The target was a glucosamine/galactosamine-6-phosphate isomerase domain-containing protein.

Target sequence: MFHLDEYIDIHETHPASFRKYLRERLINKVPLENFYLIKGDVEEPEAECERLGKIINEKEVDVTFVGIGENGHLAFNDPPANFETKKPYIVVELDEHCRRQQFGEGWFKSLNEVPYKAISMSINQIMKSKNIICTVPDSRKAQAVKDCLECDISVCHPASILRKHKNAFLFLDKNSAKLLKEYKFSC

Starting minibinder: MKKEKPLKLSGGSGVYILDNKEDSFEGNEELISFIVEIMKEIFSTLKKEDLTDENLREYVRAMIELNSR

Folding the sequences together gives this model.
Amino acid sequence: MFHLDEYIDIHETHPASFRKYLRERLINKVPLENFYLIKGDVEEPEAECERLGKIINEKEVDVTFVGIGENGHLAFNDPPANFETKKPYIVVELDEHCRRQQFGEGWFKSLNEVPYKAISMSINQIMKSKNIICTVPDSRKAQAVKDCLECDISVCHPASILRKHKNAFLFLDKNSAKLLKEYKFSC
Amino acid sequence: MKKEKPLKLSGGSGVYILDNKEDSFEGNEELISFIVEIMKEIFSTLKKEDLTDENLREYVRAMIELNSR
Repeated sequence: MFHLDEYIDIHETHPASFRKYLRERLINKVPLENFYLIKGDVEEPEAECERLGKIINEKEVDVTFVGIGENGHLAFNDPPANFETKKPYIVVELDEHCRRQQFGEGWFKSLNEVPYKAISMSINQIMKSKNIICTVPDSRKAQAVKDCLECDISVCHPASILRKHKNAFLFLDKNSAKLLKEYKFSC
Repeated sequence: MKKEKPLKLSGGSGVYILDNKEDSFEGNEELISFIVEIMKEIFSTLKKEDLTDENLREYVRAMIELNSR
């Protein structure tokens, strides 16, 4: 199992840490062969990206789980996303909309406490997955869902790239789908 | 979902619209079961992981919850 994304500069015990969540919910309960976690609190984030990149380059990922952010991001690849990099893991800057979403989730005491950077699996690495399962509930996601499914595939709508994947399963609810027209996916 | 007509993307891909009563999916046991069946088909073809149904359900639930953040 490869970790999708993690905040930079928060300790692994911080309530918002995705690594903390994975330890408590998954690693101690599910007997997977390997858990490749992102060390977001290291001194050299780029070296951590290189470390994980070497490991994942020797593997094939069968299934990747993603969501779609309120700004259309996959993992922490905020718009405009880098569709060109071949690095599996990259340091990214979080945009204001993403940071406001993260604050709104209640894991941070203030917007200023939300990290400005993260380590994320790149768009190209996500797209190398043999299968993608994407779950997107809630009305807060409705505009991003509309943009990613009905606009042109573009770095401005990062999750729009999922429309190019041959084995992507997108699960919406009535609230997240409420702005969609009748489906035809004519671009 | 299960009676809802999936919207097509391309190839074997699809869009599923669920009648979910909450703002999240990690409590939707029917969705979790559906995704578990997808993953069992994937792993059966590849002969890889030997996880119990319970372990696979907990994996799916955890990943859904994590990605809702």

All structures and binding outcomes here were predicted by computer, and none was measured.

Design 1 carried F25R/I35L, and predicted affinity was lower than for the starting baseline. The binder's loop residue F25 had rested against target T135, P137, F171, L172 and D173, whereas arginine found no stable partner. In the binder's first helix, L35 kept target I133 and F171 but lost F65. Both swaps gave up nonpolar packing, which probably explained the drop.

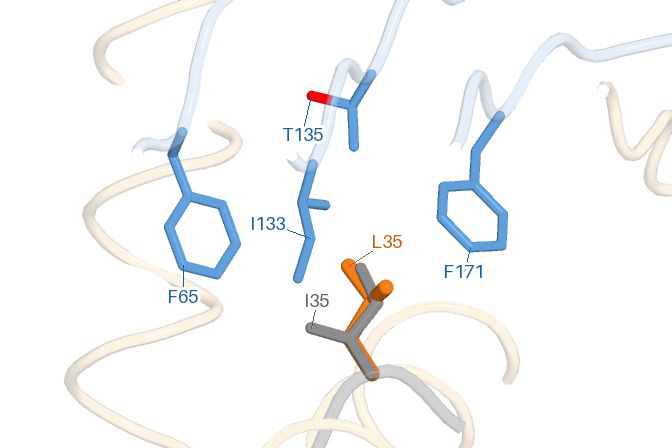
Binder swap I35L near target F65, I133, T135 and F171, with the old side chain gray, the new one orange and target residues blue. Each close-up shows one of several predicted models, with close polar atoms joined by dashes; the discussion ignores those that don't recur across predictions.

Design 2, M39Y/F43V/N67Q, left computed binding essentially unchanged. Binder position 39 traded its contact with target F65 for V63, and position 43 had no lasting contact with either side chain. In the second helix, the longer Q67 hydrogen-bonded to the backbone of target G67 instead of F65. These looked like even exchanges, and the baseline stood.

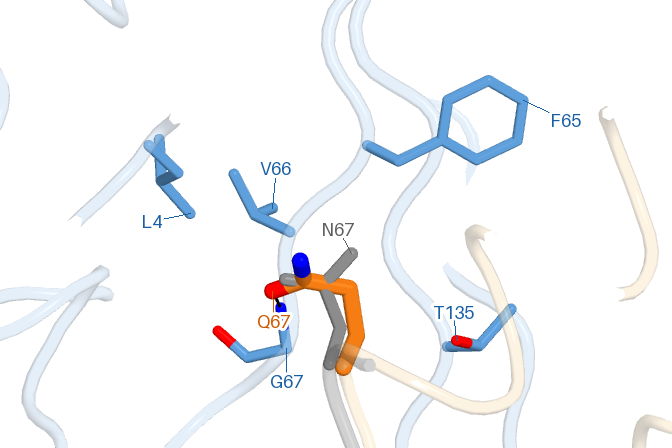
Binder swap N67Q with target L4, F65, V66, G67 and T135.

With F25Y/I38S in design 3, computed binding went down. Tyrosine adds only a hydroxyl to phenylalanine, yet binder Y25 held none of the old contacts around target P137 and F171, perhaps because that snug site had no room for it. In the first helix, S38 touched target F171 in place of F169 and offered less nonpolar surface than isoleucine. Either swap could have been responsible.

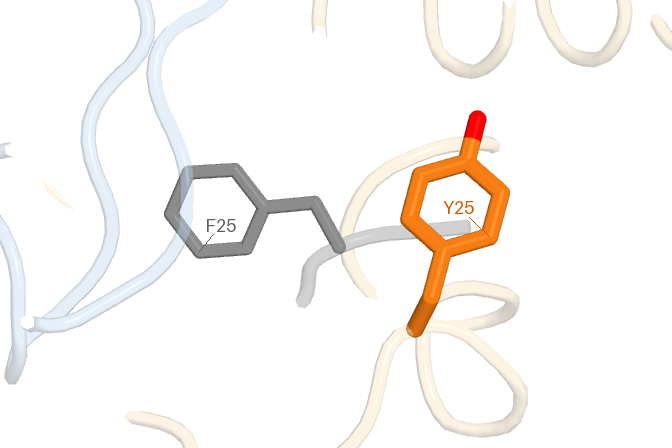
Binder swap F25Y, with the old binder overlaid on the new pose and no target residue near enough to draw.

Design 4 combined Y16F/F25L/I42L and had lower predicted affinity. On the binder strand that paired with the target, F16 kept the backbone hydrogen bonds to target L170 and L172 and added packing against F169. Binder L25 stayed in its site and gained target V136, but no longer reached F171. Binder L42 kept target N131 and lost V63, while binder D19 lost its salt bridge to target K174. The missing aromatic contact at position 25 was one plausible cause among several.

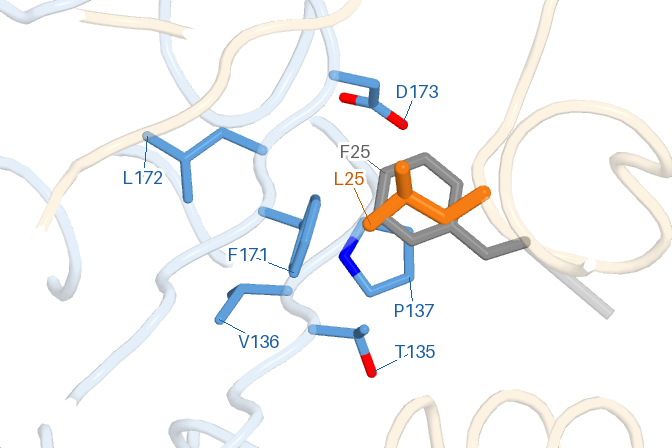
Binder swap F25L among target T135, V136, P137, F171, L172 and D173.

Design 5 introduced I42S/M63Q, and computed binding went up. At the end of the binder's first helix, I42 had leaned on target V63 and N131. Serine hydrogen-bonded to N131 instead, a reasonable match for a polar neighbor. Binder Q63 touched target F65 as methionine had. Elsewhere, binder I38 gained target N131 and I133, and binder V15 gained target L149. The swaps were not tested separately, and both entered the new baseline.

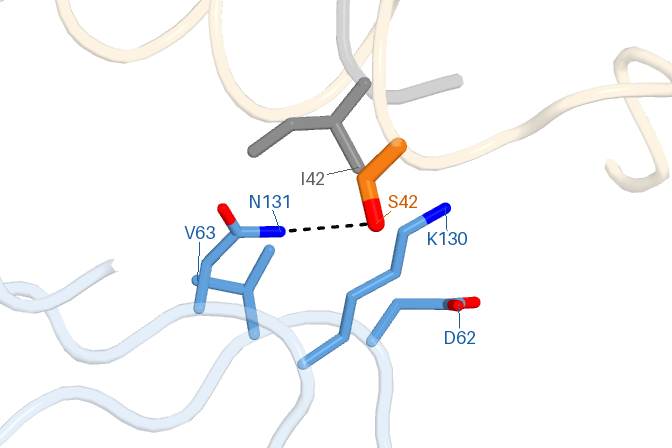
Binder swap I42S beside target D62, V63, K130 and N131.

For design 6, L31K/I64F, predicted affinity was much lower. Binder K31 in the first helix still touched target F171, and F64 in the second still touched target T135, so their partners alone did not explain the fall. Nearby, binder L18 lost its packing on target F171. A charge beside that aromatic ring, or extra bulk against T135, may have unsettled the interface.

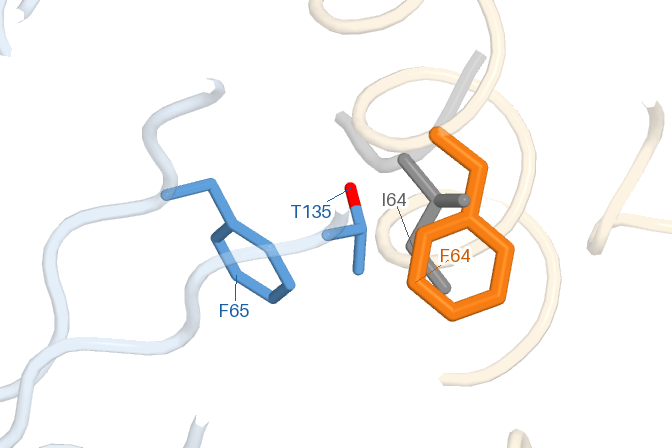
Binder swap I64F next to target F65 and T135.

Design 7 tried L18Q/E58K/Q63A, and computed binding went down sharply. Binder Q18 preserved the strand's backbone hydrogen bond to target L172 but lost leucine's packing on F171. In the second helix, K58 and A63 still touched target V30 and F65, respectively. Likely costs included poorer cover for F171 and a positive charge near target R25, which had paired with binder E58 in the starting design.

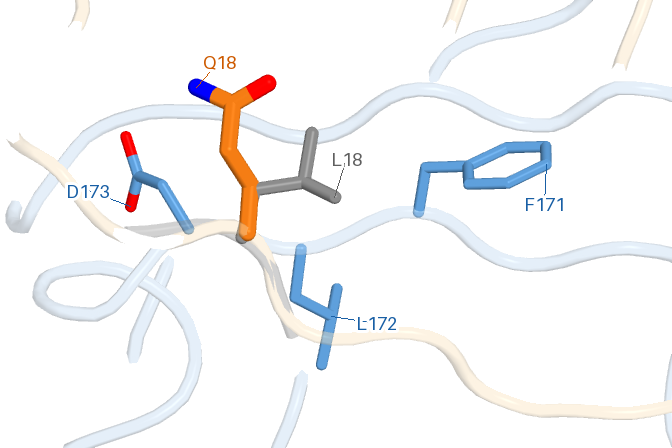
Binder swap L18Q with target F171, L172 and D173.

E4K/P6K, in design 8, made no real difference to predicted affinity. Both positions lay in the binder's N-terminal loop and had no persistent target contact before or after. The added positive charge apparently found nothing to act on, and the swaps were not kept.

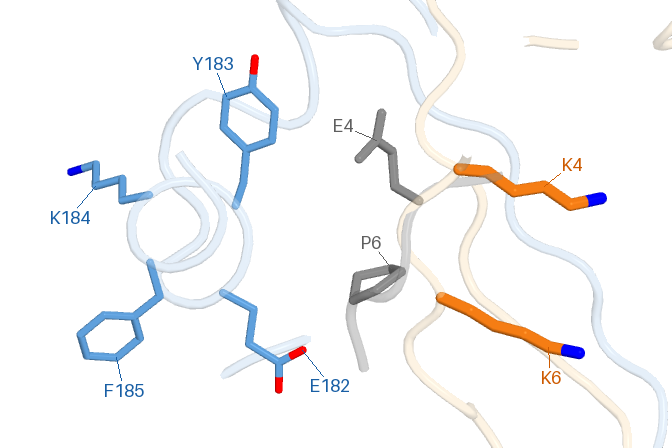
Binder swaps E4K and P6K with target E182, Y183, K184 and F185.

Design 9 carried G14M/N20L/I64Y, and predicted affinity was lower. Binder M14 kept the strand's backbone bonds to target A168 and L170 and added packing on F169. In the following loop, L20 touched target D173 but lost asparagine's hydrogen bond to the K174 backbone. Binder Y64 reached target P137 as well as T135. The added contacts brought no net benefit, and this second loss with an aromatic residue at 64 suggested crowding there, without isolating it.

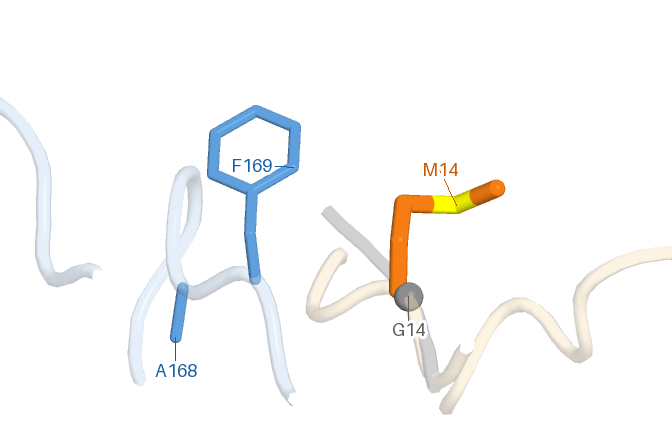
Binder swap G14M beside target A168 and F169.

In design 10, N20K/L51H/L66Y, computed binding held about level. Binder K20 only grazed target D173 and N175, and loop residue H51 kept leucine's contact with target L32. Binder Y66 retained the packing on target F18, Y21 and L22 and added hydrogen bonds to H3 and D5. Those bonds may have done little more than replace bonds to water, or been offset by losses elsewhere. The baseline was unchanged.

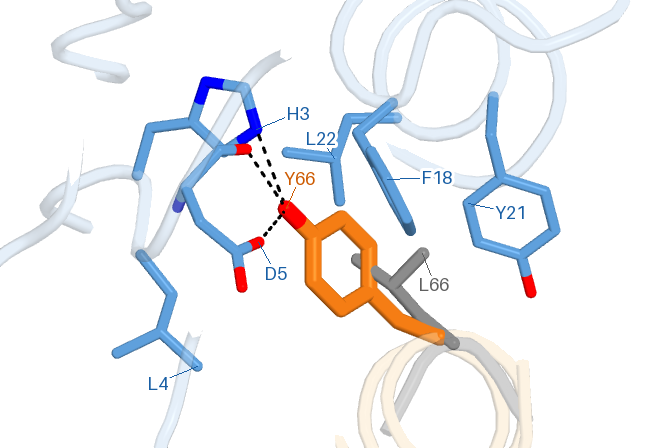
Binder swap L66Y among target H3, L4, D5, F18, Y21 and L22.

Design 11, K48R/R61K, also had about the same predicted affinity as the baseline. Binder R48 formed a salt bridge to target E33 where the loop lysine had lacked a regular partner, while position 61 skimmed target R25 with either side chain. Exposed salt bridges often contribute little, which may be why this one brought no gain.

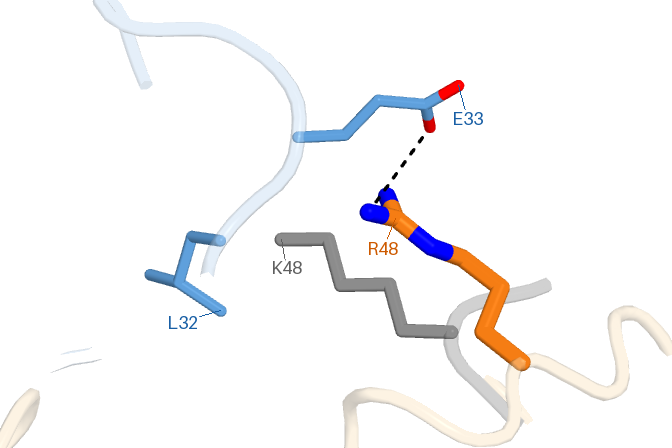
Binder swap K48R near target L32 and E33.

With S10D/L18I in design 12, computed binding stayed level. Binder position 10, on the first strand, made only glancing contacts, moving from target H165 and K166 toward I153, R163 and K164. Binder I18 preserved both the backbone bond to target L172 and the packing on F171, so another aliphatic side chain seemed able to stand in for leucine. Neither swap was retained.

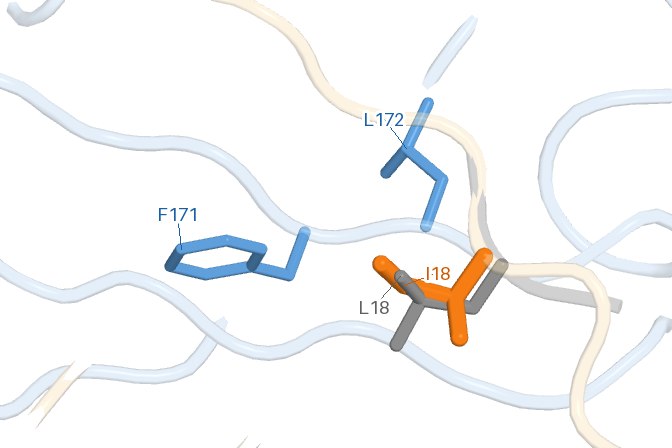
Binder swap L18I next to target F171 and L172.

Design 13 brought N20D/L51K/Q63M, and predicted affinity was much higher. Binder D20 gave up the hydrogen bond to the target K174 backbone and only brushed D173 and K174, while K51 lost contact with target L32. Position 63 returned to methionine, still against target F65 and chemically better suited to that ring than glutamine. The binder's interhelical loop shifted its contacts: F43 moved from target D62 to V63, and the S44 backbone bonded to D62. Binder S42 lost its bond to target N131. The contacts did not readily explain so large a gain, and no single swap could be credited. All three joined I42S in the new baseline.

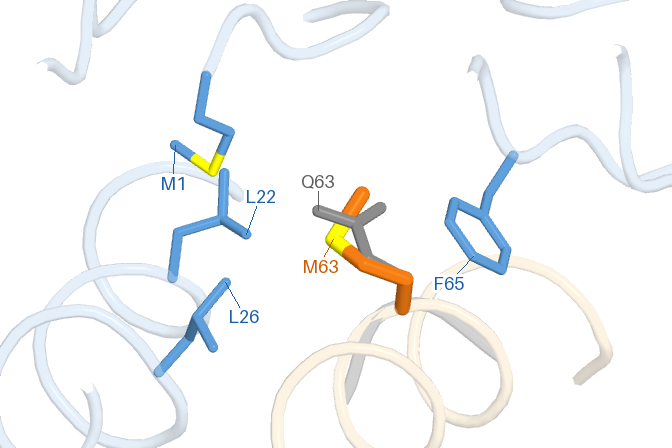
Binder swap Q63M with target M1, L22, L26 and F65.

Design 14 tested L18E/F25A/E58I, and computed binding went down steeply. Binder E18 kept its backbone bond to target L172 but stopped packing on F171. Alanine at 25 lost the entire patch around target P137 and F171. Binder I58 touched target K29 and V30 but could not form glutamate's salt bridge to R25. Each swap removed an interaction, and the losses probably added up.

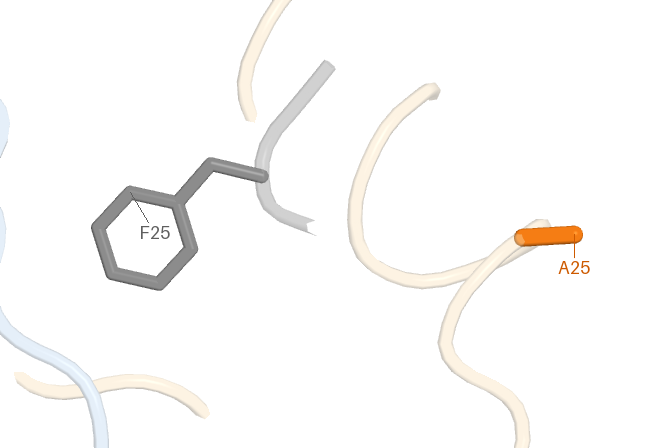
Binder swap F25A, with the old binder superposed on the new pose and no target residue close enough to show.

For L7Q/Y16D, design 15, predicted affinity was lower. On the binder's first strand, L7 had lain against target K184 and F185, and glutamine held neither. Binder D16 kept the strand's backbone bonds and touched target F171, but lost F169. Binder I35, I38 and M39 also shed contacts with target F171, I133 and F65, respectively. A small charged residue seemed a poor substitute for a ring on this hydrophobic face.

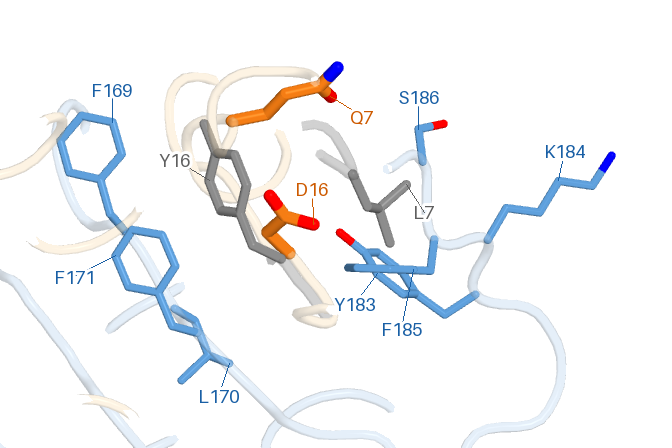
Binder swaps Y16D and L7Q with target F169, L170, F171, Y183, K184, F185 and S186.

Design 16, V15F/M39I, produced no clear change in computed binding. Binder V15 had touched target L149, L170, L172 and F185, whereas phenylalanine kept only L170. Binder I39 retained target V63 and lost F65. The thinner contacts did not account for the level result, though both positions had stayed hydrophobic. The baseline was kept.

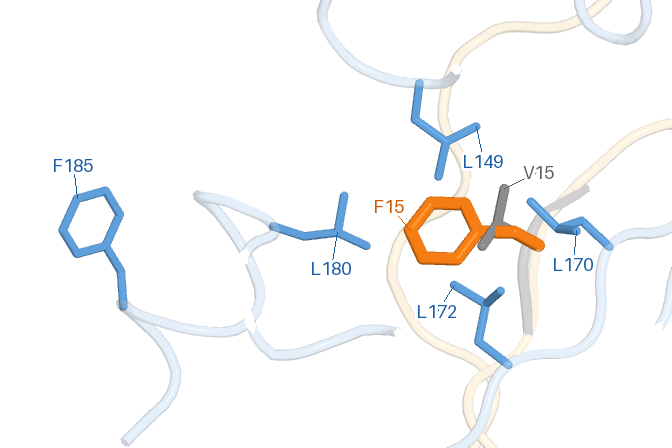
Binder swap V15F with target L149, L170, L172, L180 and F185.

L7F/L66G, in design 17, left predicted affinity roughly where it was. Binder F7 moved from target K184 and F185 to L149. Binder G66 gave up packing on target F18, Y21 and L22 and made a backbone hydrogen bond to Y21. Since both tyrosine and glycine had been tolerated there, the side chain at 66 seemed to matter little. These swaps were not adopted.

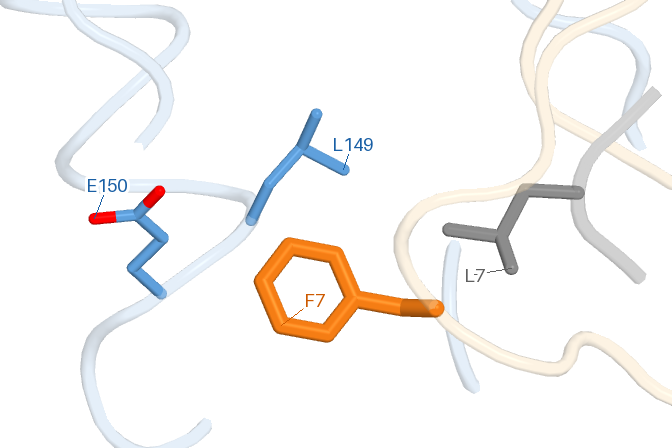
Binder swap L7F near target L149 and E150, with the old binder overlaid on the new pose.

The best overall was design 13, which differed from the start by N20D/I42S/L51K. Its predicted affinity was much higher than the starting binder's, and its interface was modelled with confidence.

Final sequence: MKKEKPLKLSGGSGVYILDDKEDSFEGNEELISFIVEIMKESFSTLKKEDKTDENLREYVRAMIELNSR

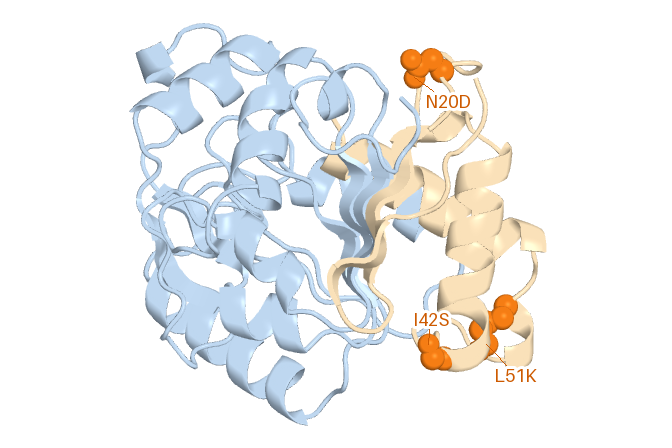
The whole final complex, with the target pale blue, the binder pale orange and side chains that differ from the start as orange spheres.

The predictions favored a binder whose residues 12–18 paired through the backbone with target K166–L172, and whose hydrophobic side chains covered target F171 and its neighbors. That meant phenylalanine at binder position 25, an aromatic ring at 16, leucine or isoleucine at 18, and nonpolar residues at 31, 34, 35 and 38. Binder I35, M39, Y59, V60 and M63 covered target F65, while E58 and E65 supplied negative charge for target R25. Small or polar residues suited binder positions 20, 42 and 51 in the best design. Positions 4, 6, 10, 48, 61 and 66 tolerated the changes tried, with no gain.

Because the swaps came in groups, the warnings remained inferences. The predictions argued against replacing binder F25, even with tyrosine or leucine, against polar or charged residues at 18 and 31, against aspartate at 16, against losing the acid at 58, and against aromatic bulk at 64.